# Antibody Fv variants against a GNAT family protein

The target is a GNAT family protein: MKGAFAGVIRLDNVNPQDKRATMAIGIYDPALLGKGFGTEAIMLLLRHAFGEMELHRIGIRVLAYNQRAIRAYEKCGFVVEGRERETAYVNGSWHDDIMMGLLDREFLAPPP

The starting Fv, numbered sequentially along each chain: VH: QVQLQESGPGLVKPSQTLSLTCSFSGFSFSDSKLLVGWIRQPSGKGLEWLAYIEDDDDKYYNPSLKSRLTISKDTSKNQVSLKITSVTAADTAVYFCARAYLYVIDYWGQGTLVTVSS VL: DIQMTQSTSSLSASVGDRVTITCRASQRIINYLAWYQQKPGKAVKLLIYYASSLQSGVPSRFSGSGSGTDYTLTISSLQQEDFATYFCQQWYIFPLTFGQGTKLEIK

This is the structural model for those sequences.
Amino acid sequence: MKGAFAGVIRLDNVNPQDKRATMAIGIYDPALLGKGFGTEAIMLLLRHAFGEMELHRIGIRVLAYNQRAIRAYEKCGFVVEGRERETAYVNGSWHDDIMMGLLDREFLAPPP
Amino acid sequence: QVQLQESGPGLVKPSQTLSLTCSFSGFSFSDSKLLVGWIRQPSGKGLEWLAYIEDDDDKYYNPSLKSRLTISKDTSKNQVSLKITSVTAADTAVYFCARAYLYVIDYWGQGTLVTVSS
Amino acid sequence: DIQMTQSTSSLSASVGDRVTITCRASQRIINYLAWYQQKPGKAVKLLIYYASSLQSGVPSRFSGSGSGTDYTLTISSLQQEDFATYFCQQWYIFPLTFGQGTKLEIK
């Protein structure tokens, strides 16, 4: 059986002084996030990042047309911070990235 | 202010289906970080998590009870409901509605007692 | 499943006492632990989240500590209104699980 490439979710660009990292998906099309990784897997990585690694901030970028992935990140607490115009070339077209971030206090504390 | 209020049958006969409704106010269920769900406490015993539901209708169930549980919501009425099928005396408990933010429970209802008895 | 154990089911104490309630997880939960206060006739109240962070509106005499598998709730100077049952809960992995509770009684 040809194995489906299991997506890899990881932390890149870990900066210990600024206590931040970037969450990365090993597959270019994060539409598989809701099918291959699930919200629980993202939450487990985030719990490790904020708990064990004591990071302050996690960032992620996502193709703007991928609304399913954006919603999955929002469910985990990510907040939209900006849009990078035509940063990706996909299937013969230029597409925007949505920039999202999550702070330790947003993930660890219930809202007042 | 956030409020949650449970409503239930009080008494249910064995083998029937137990139905509970939670009416809530003071927050929008459309916030994607919130979950609403159910915890129970049998008399003199500890707390047991039953189920959560999210705005996008994703559902989480306690695996030990999953085959008997159904959680649902009606966002137009700010309500979350739970059904437990094939009840026995072991299902006698106080049932709490709860709101969670990323799985930490920050608000609880006052609870409603359901007794399973012939 | 992660089992949460509160080894003491009941404690007696006097107003002004320092009280410690313990909670053990069956595996590491990396500080993803909350403490709740339950009084008869009242809604359950969140006291502490993330092992040691005090919820808004909770008096500063409450504190949480611990790491790994072993966690504690401390009340530094017990007040009349603190007599209640206290539960720990892990929120690291589903299913969410609770300790069986520790009832704090007036002596």

All structures and changes in binding here are computed, not measured.

## VH Y101H, VH D106F and VL Y49L

VH Y101 hydrogen-bonds to the backbone of target E106 and lies against A109, P110 and P111. VH D106 grazes those prolines, while VL Y49 rests on target L108, A109 and P110.

This variant's predicted grip on the target loosens, so the starting design remains the parent, the best design so far. No reliable pose emerges, and the mutations' effects cannot be separated.

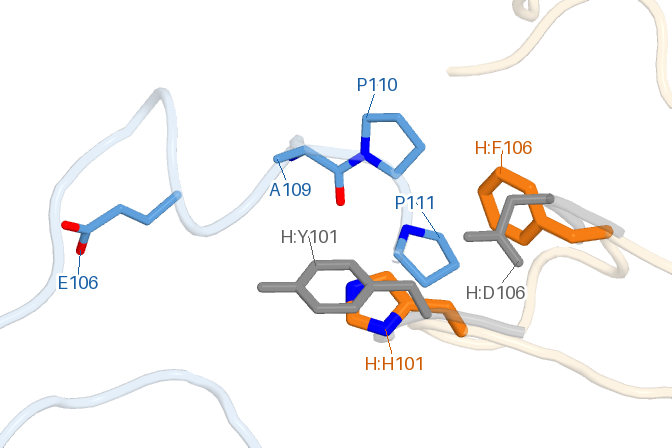
VH Y101H and D106F beside target E106 and A109–P111, with old side chains gray, new ones orange and target residues blue. Each close-up shows one of several predicted models, with close polar atoms joined by dashes; only those that persist from model to model count as bonds in the text.

## VL Y32K

VL Y32 sits against target R47, G51, F107 and L108, and hydrogen-bonds to the backbones of R47 and G51.

With Y32K, predicted binding weakens sharply, and the parent stays. The lysine cannot be placed with confidence, but a flexible, charged chain is probably a poor substitute for a broad ring here.

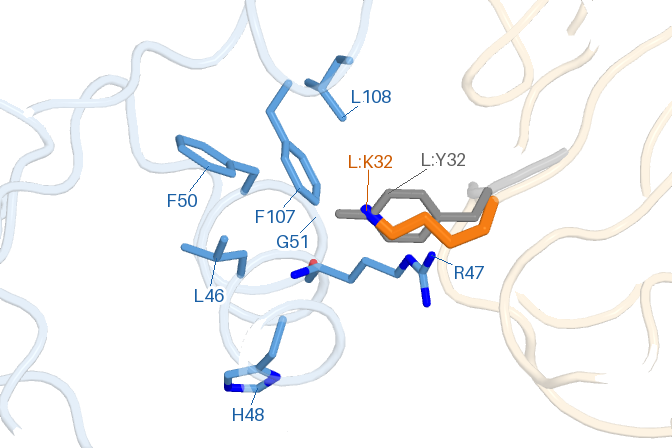
VL Y32K, overlaid on the parent's pose, near target R47, G51, F107 and L108.

## VH R99K, VL Y32E and VL Y92I

VH R99 only brushes target P111. VL Y32 covers target R47, G51, F107 and L108, and VL Y92 meets R47 through packing and a backbone hydrogen bond.

Under these mutations, modelled binding is far worse, and none is kept. The pose is uncertain. Losing the VL Y32 ring may contribute, though the other mutations could matter too.

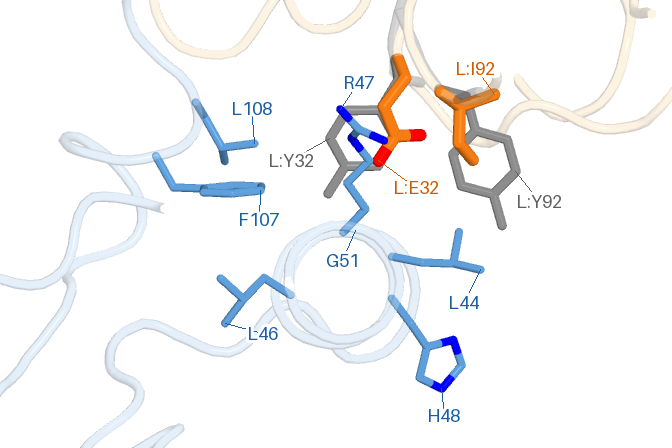
VL Y32E and Y92I, overlaid on the parent's pose, near target L44, R47, G51 and F107.

## VH Y101R

This mutation replaces only the tyrosine that lies along target A109–P111 and bonds to the E106 backbone.

What Y101R does, basically, is reduce predicted binding, so tyrosine stays. There is no dependable pose to inspect. Aromatic rings stack well against proline, and arginine may reproduce that fit poorly.

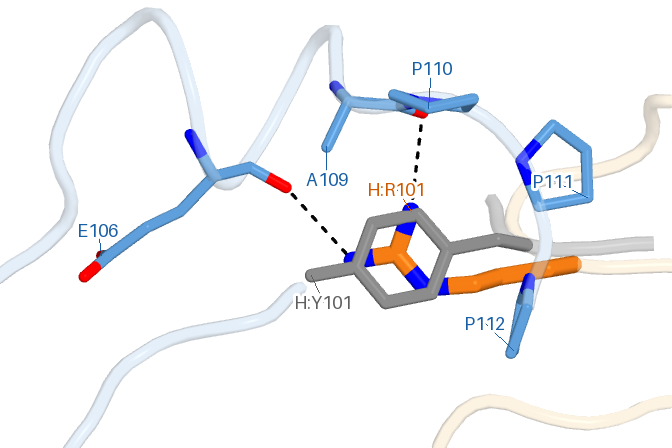
VH Y101R beside target E106 and A109–P112.

## VH D56S

VH D56, in CDR-H2, lies against target K75 and forms a salt bridge with it.

The computed grip of the D56S variant loosens greatly, and the parent is unchanged. The new contacts are uncertain, but neutral serine cannot form a salt bridge, which suggests that the charge matters.

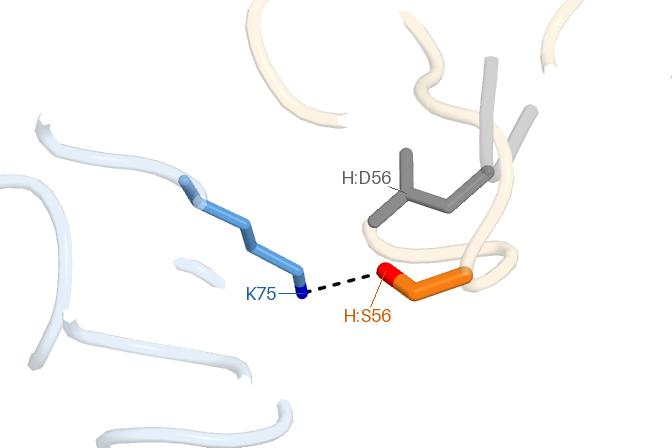
VH D56S beside target K75.

## VH Y103L

VH Y103, in CDR-H3, leans on M43 and R47 in a target helix.

With Y103L, predicted binding holds about steady, and the mutation is not carried forward. Leucine loses the M43 contact and only skims R47, so the tyrosine's packing here seems to contribute little.

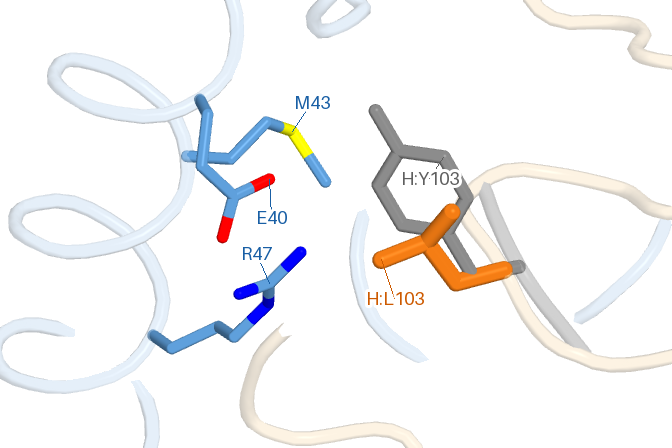
VH Y103L near target E40, M43 and R47.

## VH D58W

VH D58, like its neighbours E54 and D56, forms a salt bridge with target K75.

Under D58W, binding is expected to be far worse, so aspartate stays. No trustworthy pose is available. Tryptophan removes a charge and adds considerable bulk, and either could disturb the acidic cluster around the lysine.

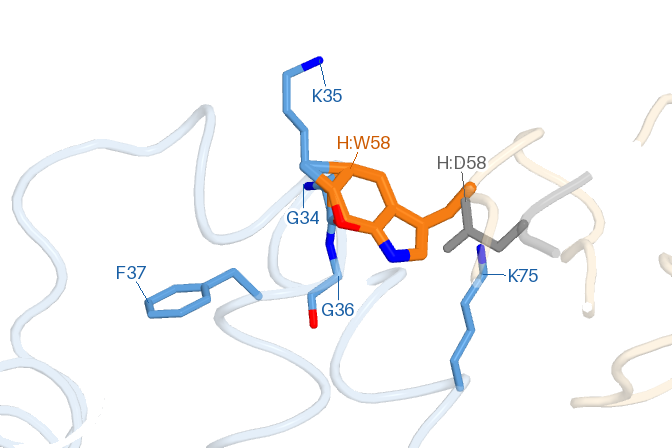
VH D58W with target G34–F37 and K75.

## VH S32A

VH S32, in CDR-H1, hydrogen-bonds to the backbone of target E74 and touches K75.

What S32A does is boost predicted binding, and this variant becomes the parent. Alanine gives up the hydrogen bond and nestles against both E74 and K75. A hydroxyl must shed water to enter an interface, and serine's bond may not have repaid that cost.

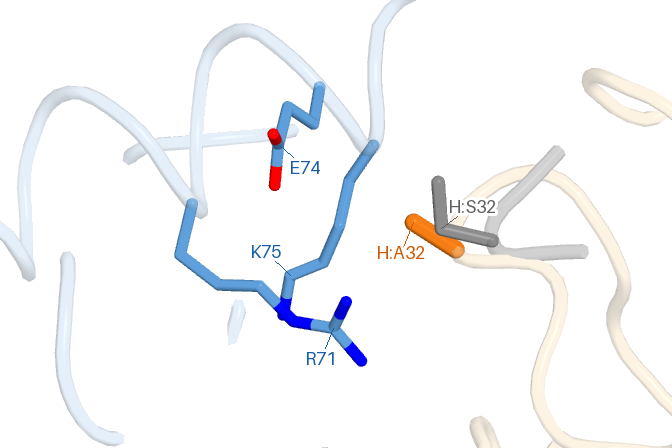
VH S32A beside target R71, E74 and K75.

## VH D58G, VL Y32N and VL F94V

VH D58 pairs with target K75, VL Y32 lies on target R47, G51, F107 and L108, and VL F94 contacts target E40.

The modelled grip of this variant loosens markedly, and it is set aside. Its pose is unresolved. A charge and two rings disappear together, so no single mutation can take the blame.

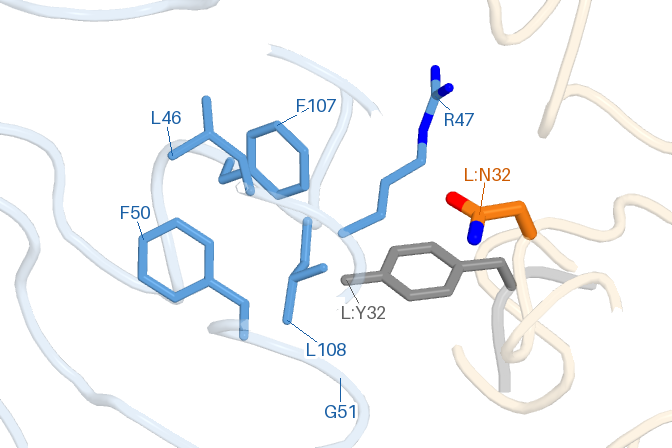
VL Y32N near target R47, G51, F107 and L108.

## VL W91Y

In the current parent, VL W91 of CDR-L3 engages target R47 through a backbone hydrogen bond.

With W91Y, predicted binding improves, and the mutation joins VH S32A in the parent. Tyrosine keeps the same bond, while VL I30 loses its contact with target G51. These contacts do not explain the gain.

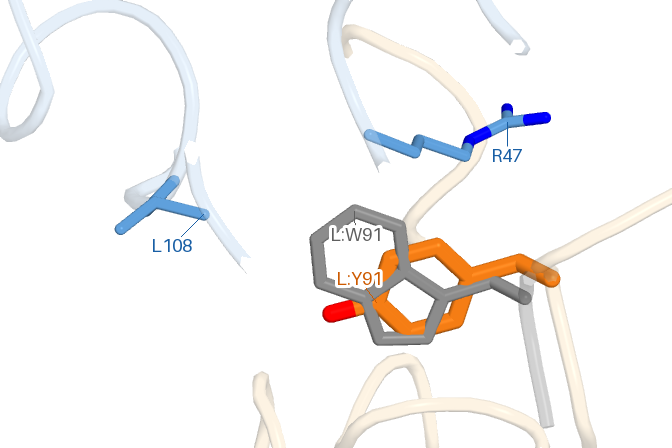
VL W91Y beside target R47 and L108.

## VL Y32D

VL Y32 still bonds to the backbones of target R47 and G51, with its ring against those residues, F107 and L108.

Under Y32D, computed binding is far worse, and the parent stands. Aspartate touches R47 and forms a salt bridge with it, but loses the tyrosine's other contacts. Elsewhere, VL F94 gains a backbone hydrogen bond to target E40, while VH D56, Y101 and L102 lose packing against target K75, A109 and M43, respectively. A new charge pair apparently cannot replace the ring's broad coverage.

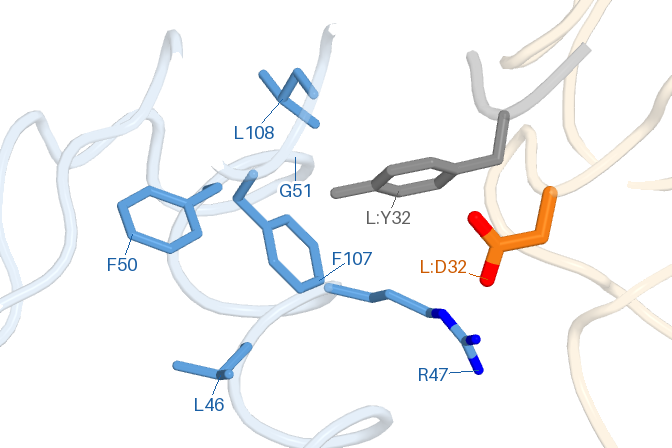
VL Y32D near target R47, G51, F107 and L108.

## VH Y101F

In this parent, VH Y101 rests on target A109, P110 and P111, without its earlier bond to E106.

Y101F basically leaves predicted binding as it was, and is not adopted. Phenylalanine stays on the prolines but loses A109, and VH D56 loses a salt bridge that the parent makes to target R71. Set beside Y101R, this suggests that the ring matters more than its hydroxyl.

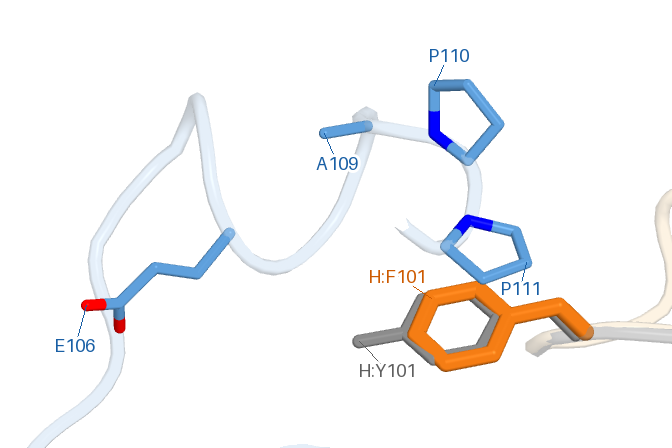
VH Y101F beside target E106 and A109–P111.

## VH V104L

VH V104, in CDR-H3, scarcely reaches P110 in the target's C-terminal loop.

The predicted grip of the V104L variant tightens, making it the new parent. Leucine now presses against P110, as does VH D106, and VH Y101 regains its bond to the target E106 backbone. The longer side chain probably fills a gap and may help seat the surrounding loop.

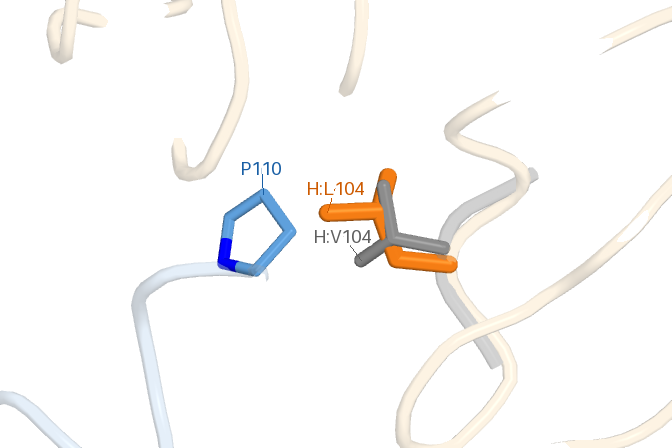
VH V104L beside target P110.

## VL Y50M

VL Y50, in CDR-L2, lies against target L108.

With Y50M, modelled binding holds roughly steady, and the parent keeps its tyrosine. Methionine contacts the same leucine, suggesting that a nonpolar surface is enough here, with or without a ring.

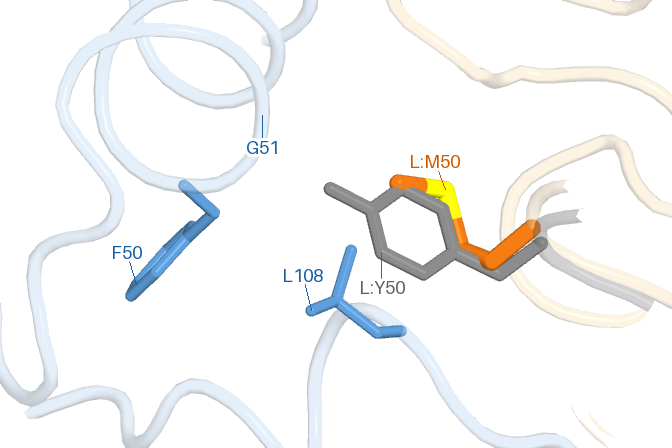
VL Y50M near target F50, G51 and L108.

## VH E54D, VH D55A and VL Y32F

VH E54 touches target K75 and forms a salt bridge with it, while VH D55 pairs with target R71. VL Y32 covers its usual patch and bonds to the target R47 backbone.

Under these mutations, predicted binding is better, and all three are kept. The shorter VH D54 preserves the K75 interactions, VH A55 gives up the salt bridge and only grazes R71, and VL F32 retains the ring's packing without the hydrogen bond. The hydroxyl thus seems dispensable in this combination, but the contacts do not reveal which mutation helps, or why.

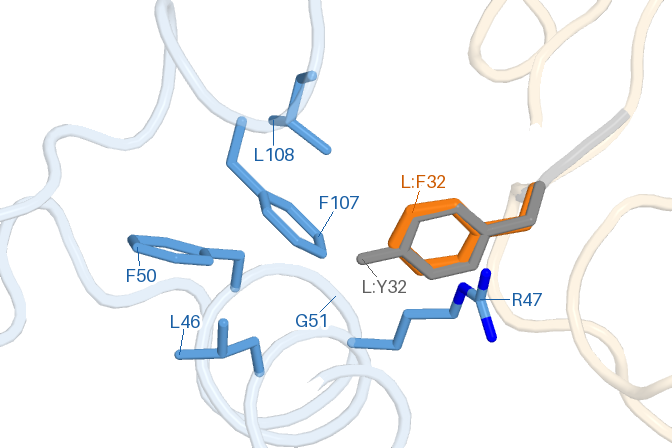
VL Y32F near target R47, G51, F107 and L108.

## The final design: VH S32A, E54D, D55A and V104L with VL Y32F and W91Y

This last variant is the best overall, predicted to bind far better than the start, with a confidently modelled interface.

Its sequence: VH: QVQLQESGPGLVKPSQTLSLTCSFSGFSFSDAKLLVGWIRQPSGKGLEWLAYIDADDDKYYNPSLKSRLTISKDTSKNQVSLKITSVTAADTAVYFCARAYLYLIDYWGQGTLVTVSS VL: DIQMTQSTSSLSASVGDRVTITCRASQRIINFLAWYQQKPGKAVKLLIYYASSLQSGVPSRFSGSGSGTDYTLTISSLQQEDFATYFCQQYYIFPLTFGQGTKLEIK

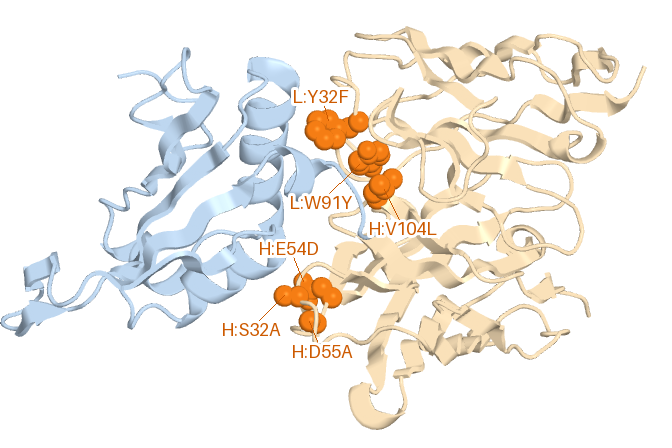
The whole final complex, with the target pale blue, the binder pale orange and side chains that differ from the start as orange spheres.

## What this target wants from a binder

Around target K75, the predictions favor acidic side chains at VH 54, 56 and 58, with a small, nonpolar alanine at VH 32. On the patch formed by target R47, G51, F107 and L108, they favor an aromatic ring at VL 32, either tyrosine or phenylalanine. Nearby, VL 91 and 92 make backbone hydrogen bonds to R47, and tyrosine is preferred to tryptophan at VL 91.

Along target A109–P111, the models favor tyrosine or phenylalanine at VH 101 and leucine over valine at VH 104. VH 103 and VL 50 are more forgiving, accepting leucine and methionine, respectively.

The predictions argue against charged residues at VL 32, arginine at VH 101, and giving up the aspartates at VH 56 or 58. Overall, they favor keeping negative charge around target K75 and close nonpolar packing elsewhere, even at the cost of a hydrogen bond.